# Editing a nanobody against the sulfur transfer subunit TusB

A helical aspartate sat at the heart of the site on TusB, a sulfur transfer complex subunit from Pasteurellaceae. In the starting model, the nanobody surrounded it with aromatic side chains and an arginine. All structures and effects on binding here were computational calls on predicted interfaces, and none was measured.

Target sequence: MLYTFSQAVYDKNELNRYFQYMNEDDAVVLWQDGVLLAIKETDLLAESKAPIYVLDTDVQARGLVDLINDNWLISSDDLTELTNEVTPQFAL

Starting nanobody: QVQLVESGGGLVQAGGSLRLSCAASGFPEIPNVVYWYRQAPGKEREWVAAIASKRDGTEYADSVKGRFTISRDNAKNTVYLQMNSLKPEDTAVYYCYVNRGGQYWGQGTQVTVSA

Predicted starting complex, target first:
């Protein structure tokens, strides 16, 4: 399942439940305002079983490049490929 | 061994100020990003502020924006959190955090803000 996070703020109990439910066959995308989770929830993301991806254009648009782990950054083309490879999508 | 040591916590009246320090040791260089978190009794840990080593990039939680200032002294391998206009809601244990080759937490420093 592809979990896509578009908001800067989520209920912490729901967020913890999603990450507990995930496994290594899932994937996480942070995009739009969801890129702020890469700063605000760094400890949770560091323990994720699923790989973490953050859309580079949304990071750049918010001036956050220096604060986000380069290893997580993906391009728009990478995101398109990811949405084809990891299904279904759960938009959050 | 990698260590993060917080200091500067204490008891202060509302409207007062404190400066927290996070001294990092055992890293060959200061970490790329240093975070402050806090945890109040009975609440989940929450992010407060972050500072990058490059260009002094900073971000703050909305609840502290305009009152708290994060800074760093690379020569001392130390990050600071200047806390002004403190409120009782700021009462918590404050932790510094680094994720570089693993997760590293400090022991925490208690901040208590009385009415």
């Amino acid at each position: 399942m592809l979990y896509t996070f578009s908001q800067a703020v989520y209920d912490k109990n729901e967020l913890n439940r999603y990450f507990q439910y995930m496994n290594e066959d899932d994937a996480v995308v942070l995009w739009q305002d969801g890129v702020l989770l890469a700063i605000k929830e760094t400890d949770l993301l560091a323990e994720s079983k699923a790989p973490i991806y953050v859309l580079d254009t949304d990071v750049q648009a918010r001036g956050l490049v220096d604060l986000i782990n380069d290893n997580w950054l993906i391009s728009s083309d990478d995101l398109t490929e990811l949405t084809n490879e990891v299904t279904p999508q759960f938009a959050l | 061994q990698v260590q993060l040591v917080e200091s500067g916590g204490g008891l202060v009246q509302a409207g007062g100020s404190l400066r927290l320090s996070c001294a990092a040791s055992g890293f060959p260089e200061i970490p790329n990003v240093v975070y402050w978190y806090r945890q109040a009794p009975g609440k989940e840990r929450e992010w407060v502020a972050a500072i990058a080593s490059k260009r002094d990039g900073t971000e703050y939680a909305d609840s502290v924006k305009g009152r708290f200032t994060i800074s760093r002294d690379n020569a001392k391998n130390t990050v600071y959190l200047q806390m002004n206009s403190l409120k009782p809601e700021d009462t918590a244990v404050y932790y510094c955090y680094v994720n570089r080759g693993g997760q590293y937490w400090g022991q925490g420093t208690q901040v208590t803000v009385s009415a």

Numbering is sequential along each chain, with no antibody scheme applied. Every edit was made in the nanobody, and each mutant was built from and compared with the best design so far, the current lead.

## p.Gly57Gln/p.Glu59Val

Predicted binding was on a par with the starting design. In CDR2, Gly57 had only grazed target Leu67, whereas glutamine packed against it and hydrogen-bonded to the backbone of target Gly63. Val59 kept the glutamate's contact with Leu67 but exchanged target Leu64 for Ile39. Gains and losses may have cancelled, and neither edit was kept.

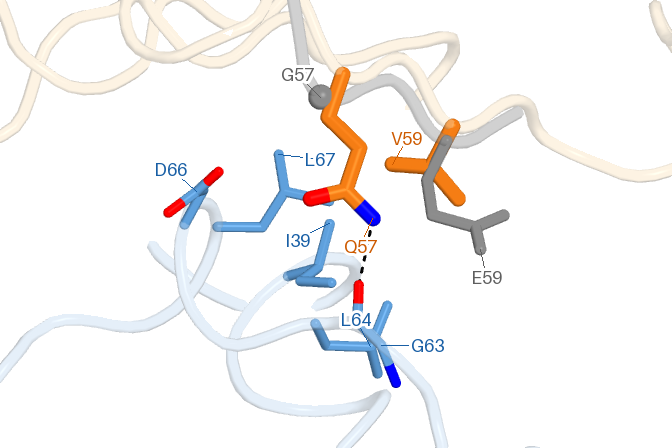
Positions 57 and 59 in p.Gly57Gln/p.Glu59Val near target Ile39, Gly63, Leu64, Asp66 and Leu67, with old side chains gray, new ones orange and target residues blue. These views use one predicted model apiece and draw its polar contacts as dashes; the description keeps to bonds found in a majority of the models.

## p.Gly57Met/p.Asn99Ser

This mutant was predicted to bind worse and was set aside. Gly57 had brushed target Leu67, and Asn99 in CDR3 had brushed target Thr42 and Ala46. The mutant could not be placed reliably, so neither edit could be singled out.

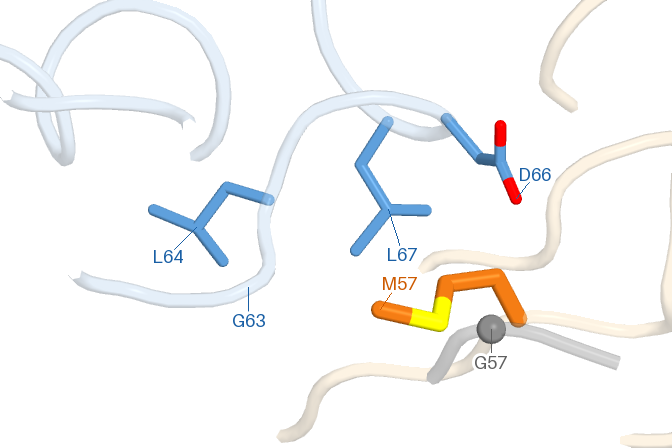
The p.Gly57Met edit beside target Gly63, Leu64, Asp66 and Leu67.

## p.Ala50Gly/p.Arg55Tyr

With these CDR2 edits, the modelled complex was weaker. Ala50 had lightly touched target Ile39 and Leu67, and Arg55 had sat at the edge of target Asp66. Losing a methyl group or a positive charge could have mattered, but no dependable pose emerged to show which.

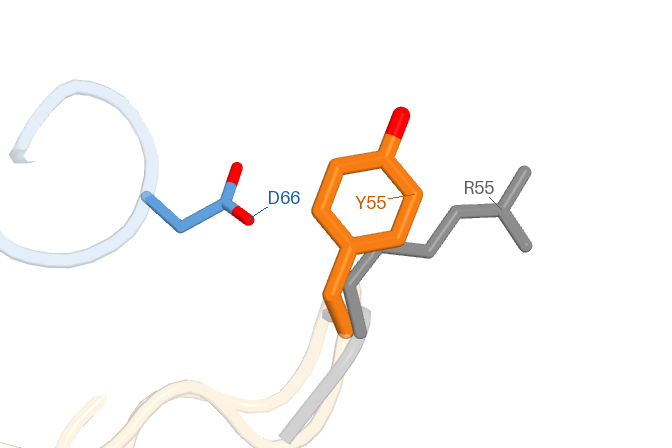
The p.Arg55Tyr edit near target Asp66, with the mutant laid onto the earlier design's pose.

## p.Tyr35Arg

Computed affinity was far lower than the current lead's. Tyr35 in CDR1 had packed against target Ile39 and Thr42 and hydrogen-bonded to the latter. The mutant's binding mode was uncertain, but a flexible, charged arginine was plausibly a poor substitute for a ring beside the isoleucine.

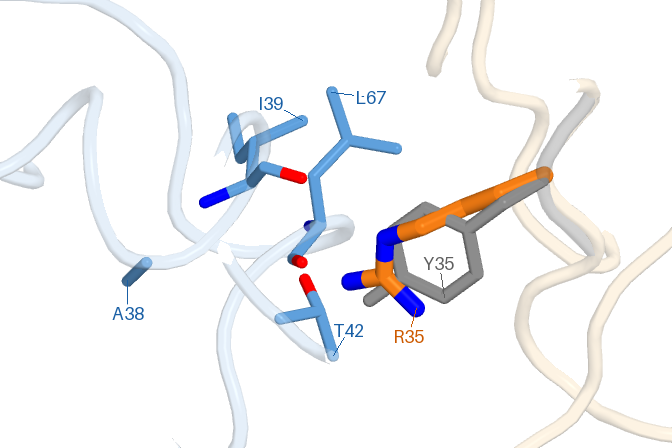
The p.Tyr35Arg edit, overlaid on the earlier pose, with target Ala38, Ile39, Thr42 and Leu67.

## p.Gly102Arg

The predicted effect on binding was detrimental. Gly102 in CDR3 had no stable contact with the target, and the mutant gave no trustworthy pose, so contacts did not explain the loss. The loop may have needed glycine's backbone freedom.

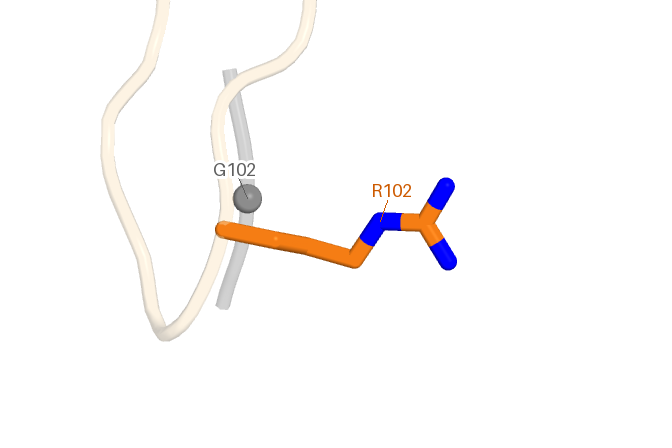
The p.Gly102Arg edit, with no target residue close enough to draw.

## p.Glu59Tyr

The result was a large predicted loss. Glu59 had lain against target Leu64 and Leu67, presumably through the nonpolar stem of its side chain. A rigid ring may have been too bulky there, although the mutant could not be positioned well enough to check.

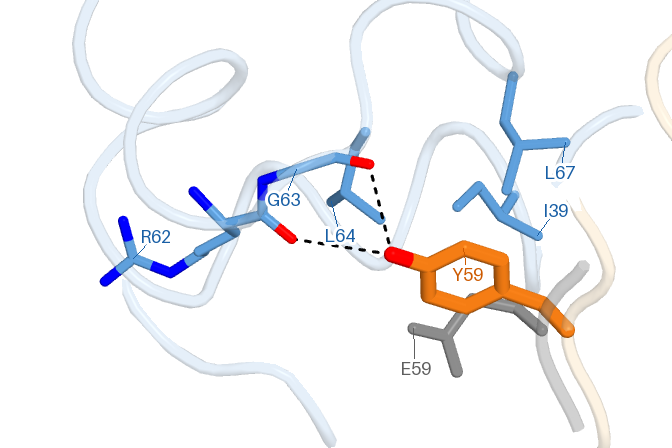
The p.Glu59Tyr edit among target Ile39, Arg62, Gly63, Leu64 and Leu67.

## p.Gly57Thr

This mutant was expected to bind better, and it became the current lead. Where glycine had scarcely reached target Leu67, threonine packed against both Leu67 and Asp66 and hydrogen-bonded to the aspartate. A compact side chain with a methyl and a hydroxyl seemed well matched to this mix of nonpolar and acidic neighbours.

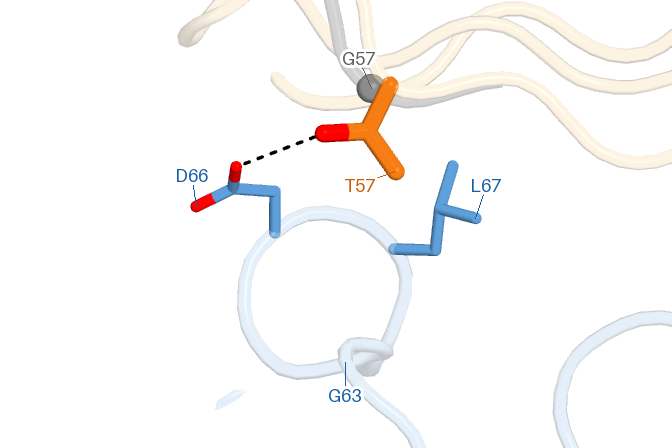
The p.Gly57Thr edit beside target Gly63, Asp66 and Leu67.

## p.Ile51Val

The modelled complex was about as tight as before. Isoleucine and valine at this CDR2 position both made only glancing contact with target Leu67, so trimming a carbon changed little. Ile51 was retained.

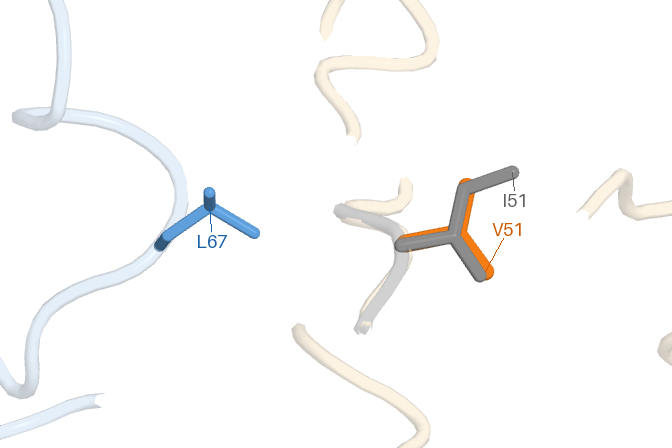
The p.Ile51Val edit near target Leu67.

## p.Arg55Ser/p.Asn99Phe

Predicted affinity was far higher, and both edits were carried forward. In the current lead, Arg55 had formed a salt bridge with target Asp66, which serine replaced with a hydrogen bond. Asn99 had only skimmed target Thr42 and Ala46, while phenylalanine packed against both and reached target Trp72. Covering that largely nonpolar patch was an appealing explanation, but neither edit was tested alone.

Contacts also shifted elsewhere. Binder Tyr35 regained its hydrogen bond to target Thr42, and binder Glu59 picked up target Ile39. Binder Ala52 lost its packing with target Leu67, while target Asp66 lost packing from binder Lys54 and the hydrogen bond from binder Thr57.

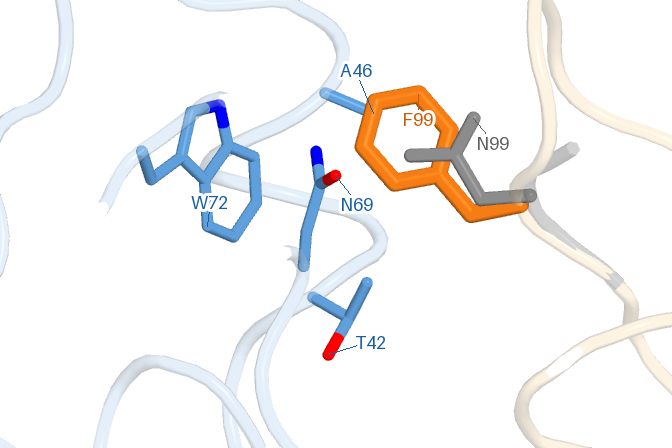
The p.Asn99Phe edit with target Thr42, Ala46, Asn69 and Trp72.

## p.Ala52Lys/p.Tyr97Gln

The computed effect was strongly detrimental. Ala52 in CDR2 had rested on target Asp66, and Tyr97 in CDR3 on target Thr42 and Asp43. No credible pose was found. Lysine may have crowded a tight spot despite its complementary charge, or glutamine may have failed to replace the ring's broad surface.

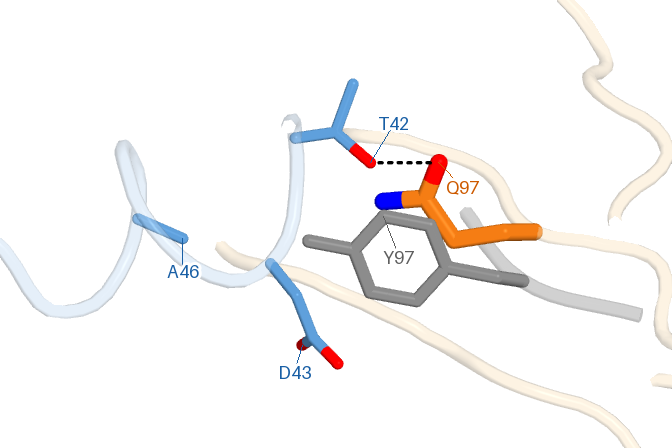
The p.Tyr97Gln edit near target Thr42, Asp43 and Ala46.

## p.Tyr35His/p.Ser53Leu

The result was a predicted gain, and this mutant became the current lead. His35 kept the tyrosine's packing against target Ile39 but gave up its packing and hydrogen bond with target Thr42. Neither serine nor leucine at CDR2 position 53 touched the target consistently. Binder Ala52 recovered its contact with target Leu67, and binder Tyr37 lost a hydrogen bond to the Thr42 backbone.

These contacts did not readily explain the gain. A smaller ring may have let the surfaces settle together, or leucine may have influenced the loop's shape.

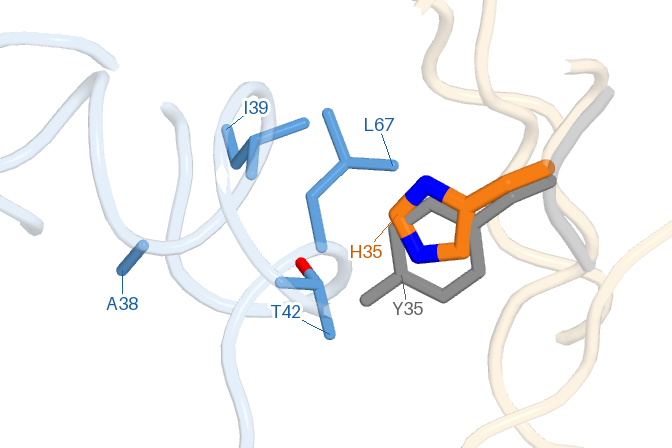
The p.Tyr35His edit with target Ala38, Ile39, Thr42 and Leu67.

## p.Glu59Thr

This mutant was predicted to bind worse. Glu59 had spanned target Ile39, Leu64 and Leu67, and the shorter threonine no longer reached Leu64. Reach therefore seemed to matter. Valine had also lost Leu64 without a net penalty, but the accompanying Gln57 may have compensated.

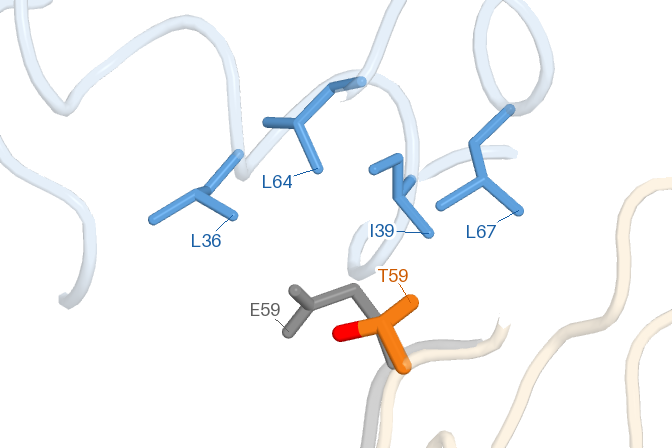
The p.Glu59Thr edit beside target Leu36, Ile39, Leu64 and Leu67.

## p.Thr57Tyr

With this edit, the modelled complex was weaker. Threonine had packed against target Leu67, and tyrosine added Leu64, so the extra contact did not account for the outcome. The position may prefer a compact residue, which would also fit the lack of improvement in the paired mutants carrying glutamine or methionine there.

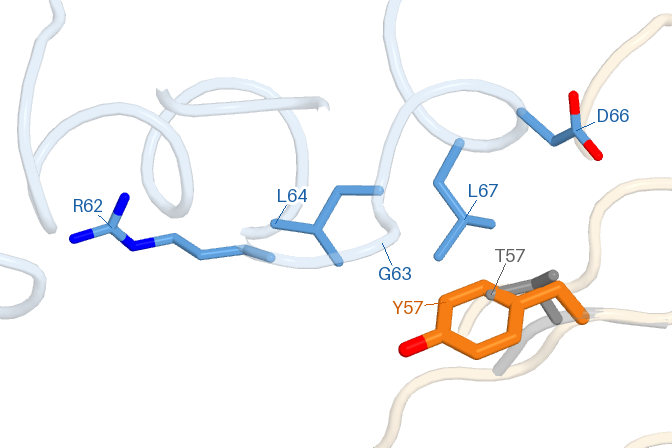
The p.Thr57Tyr edit among target Arg62, Gly63, Leu64, Asp66 and Leu67.

## p.Ala52Ser/p.Tyr97Asn

Computed affinity was far lower. Ser52 stayed against target Asp66 but lost the alanine's contact with Leu67. Asn97 made no lasting contact where tyrosine had covered target Thr42 and Asp43. Binder Gln103 gained packing and a backbone hydrogen bond with Asp43, evidently too little to compensate. The missing ring was a likely contributor, although position 97 was never edited apart from position 52.

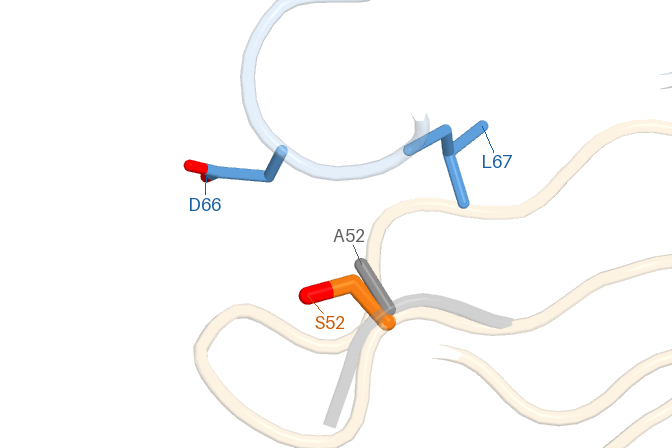
The p.Ala52Ser edit near target Asp66 and Leu67.

## p.Ala52Asp

The predicted effect was unfavorable. Alanine had packed against target Asp66 and Leu67, whereas aspartate lost the leucine and brought its negative charge close to Asp66. Binder Thr57 regained its hydrogen bond to Asp66, but binder Glu59 lost target Ile39. Charge repulsion probably added to the cost of replacing a small, nonpolar side chain.

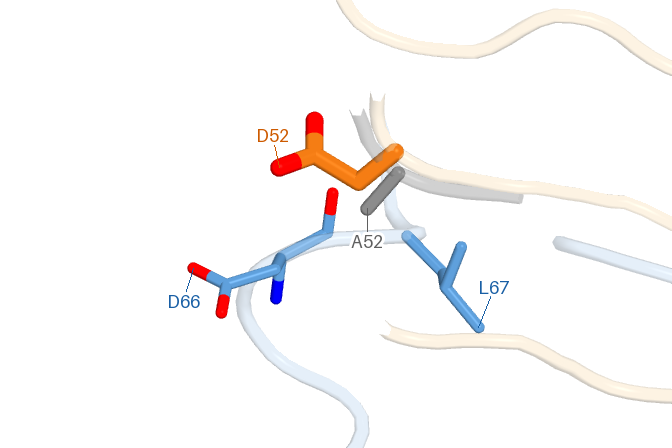
The p.Ala52Asp edit beside target Asp66 and Leu67.

## p.Val33His/p.Ser55Ile

The result was a large predicted loss. Val33 in CDR1 had packed against target Leu67, and Ser55 had both touched and hydrogen-bonded to target Asp66. Histidine brought a larger, polar group to the leucine, and isoleucine had no hydroxyl to offer the aspartate. Either could have been responsible, and the mutant's pose remained unresolved.

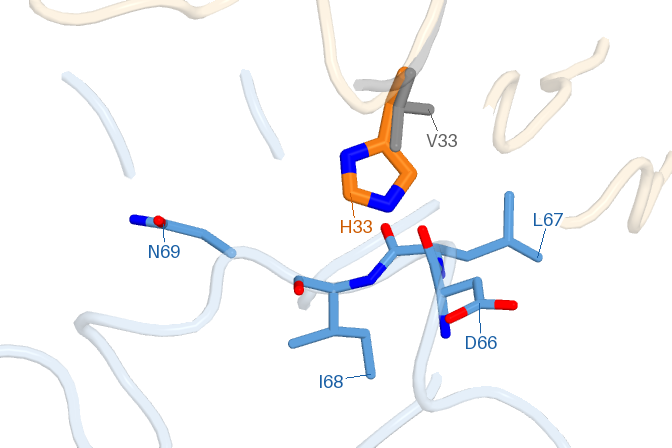
The p.Val33His edit, laid onto the earlier pose, with target Asp66, Leu67, Ile68 and Asn69.

## The final design

The best design overall was p.Tyr35His/p.Ser53Leu/p.Arg55Ser/p.Gly57Thr/p.Asn99Phe. It had a confidently modelled interface and was predicted to bind far better than the start.

Final nanobody: QVQLVESGGGLVQAGGSLRLSCAASGFPEIPNVVHWYRQAPGKEREWVAAIALKSDTTEYADSVKGRFTISRDNAKNTVYLQMNSLKPEDTAVYYCYVFRGGQYWGQGTQVTVSA

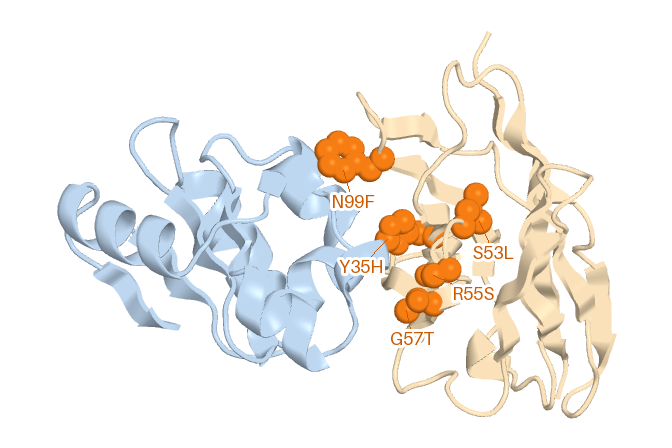
The whole final complex, with the target pale blue, the binder pale orange and side chains that differ from the start as orange spheres.

## What the predictions favored

Around target Asp43, the models placed binder Tyr37, Tyr97 and Trp105, with a salt bridge from Arg45. Nearby, binder Trp47 covered target Ile39 and Lys40, while binder Glu44 and Gln103 hydrogen-bonded to target Asn16 and Glu47, respectively. Of these binder positions only 97 was edited, so the importance of the rest was inferred from structure alone.

The predictions favored rings along this face: histidine or tyrosine at binder position 35 against target Ile39, tyrosine at 97, and phenylalanine at 99 reaching target Trp72. Around target Asp66 and Leu67 they favored compact side chains, namely Val33, Ala52, Ser55 and Thr57, with a hydroxyl available to the aspartate. Binder position 59 appeared to need glutamate's slender reach across target Ile39, Leu64 and Leu67.

The clearest binder changes to avoid, each unfavorable on its own in the predictions, were arginine at 35 or 102, aspartate at 52, tyrosine at 57 or 59, and threonine at 59. Paired edits also argued, less directly, against exchanging Tyr97 for an amide or putting bulky, largely nonpolar groups at 55.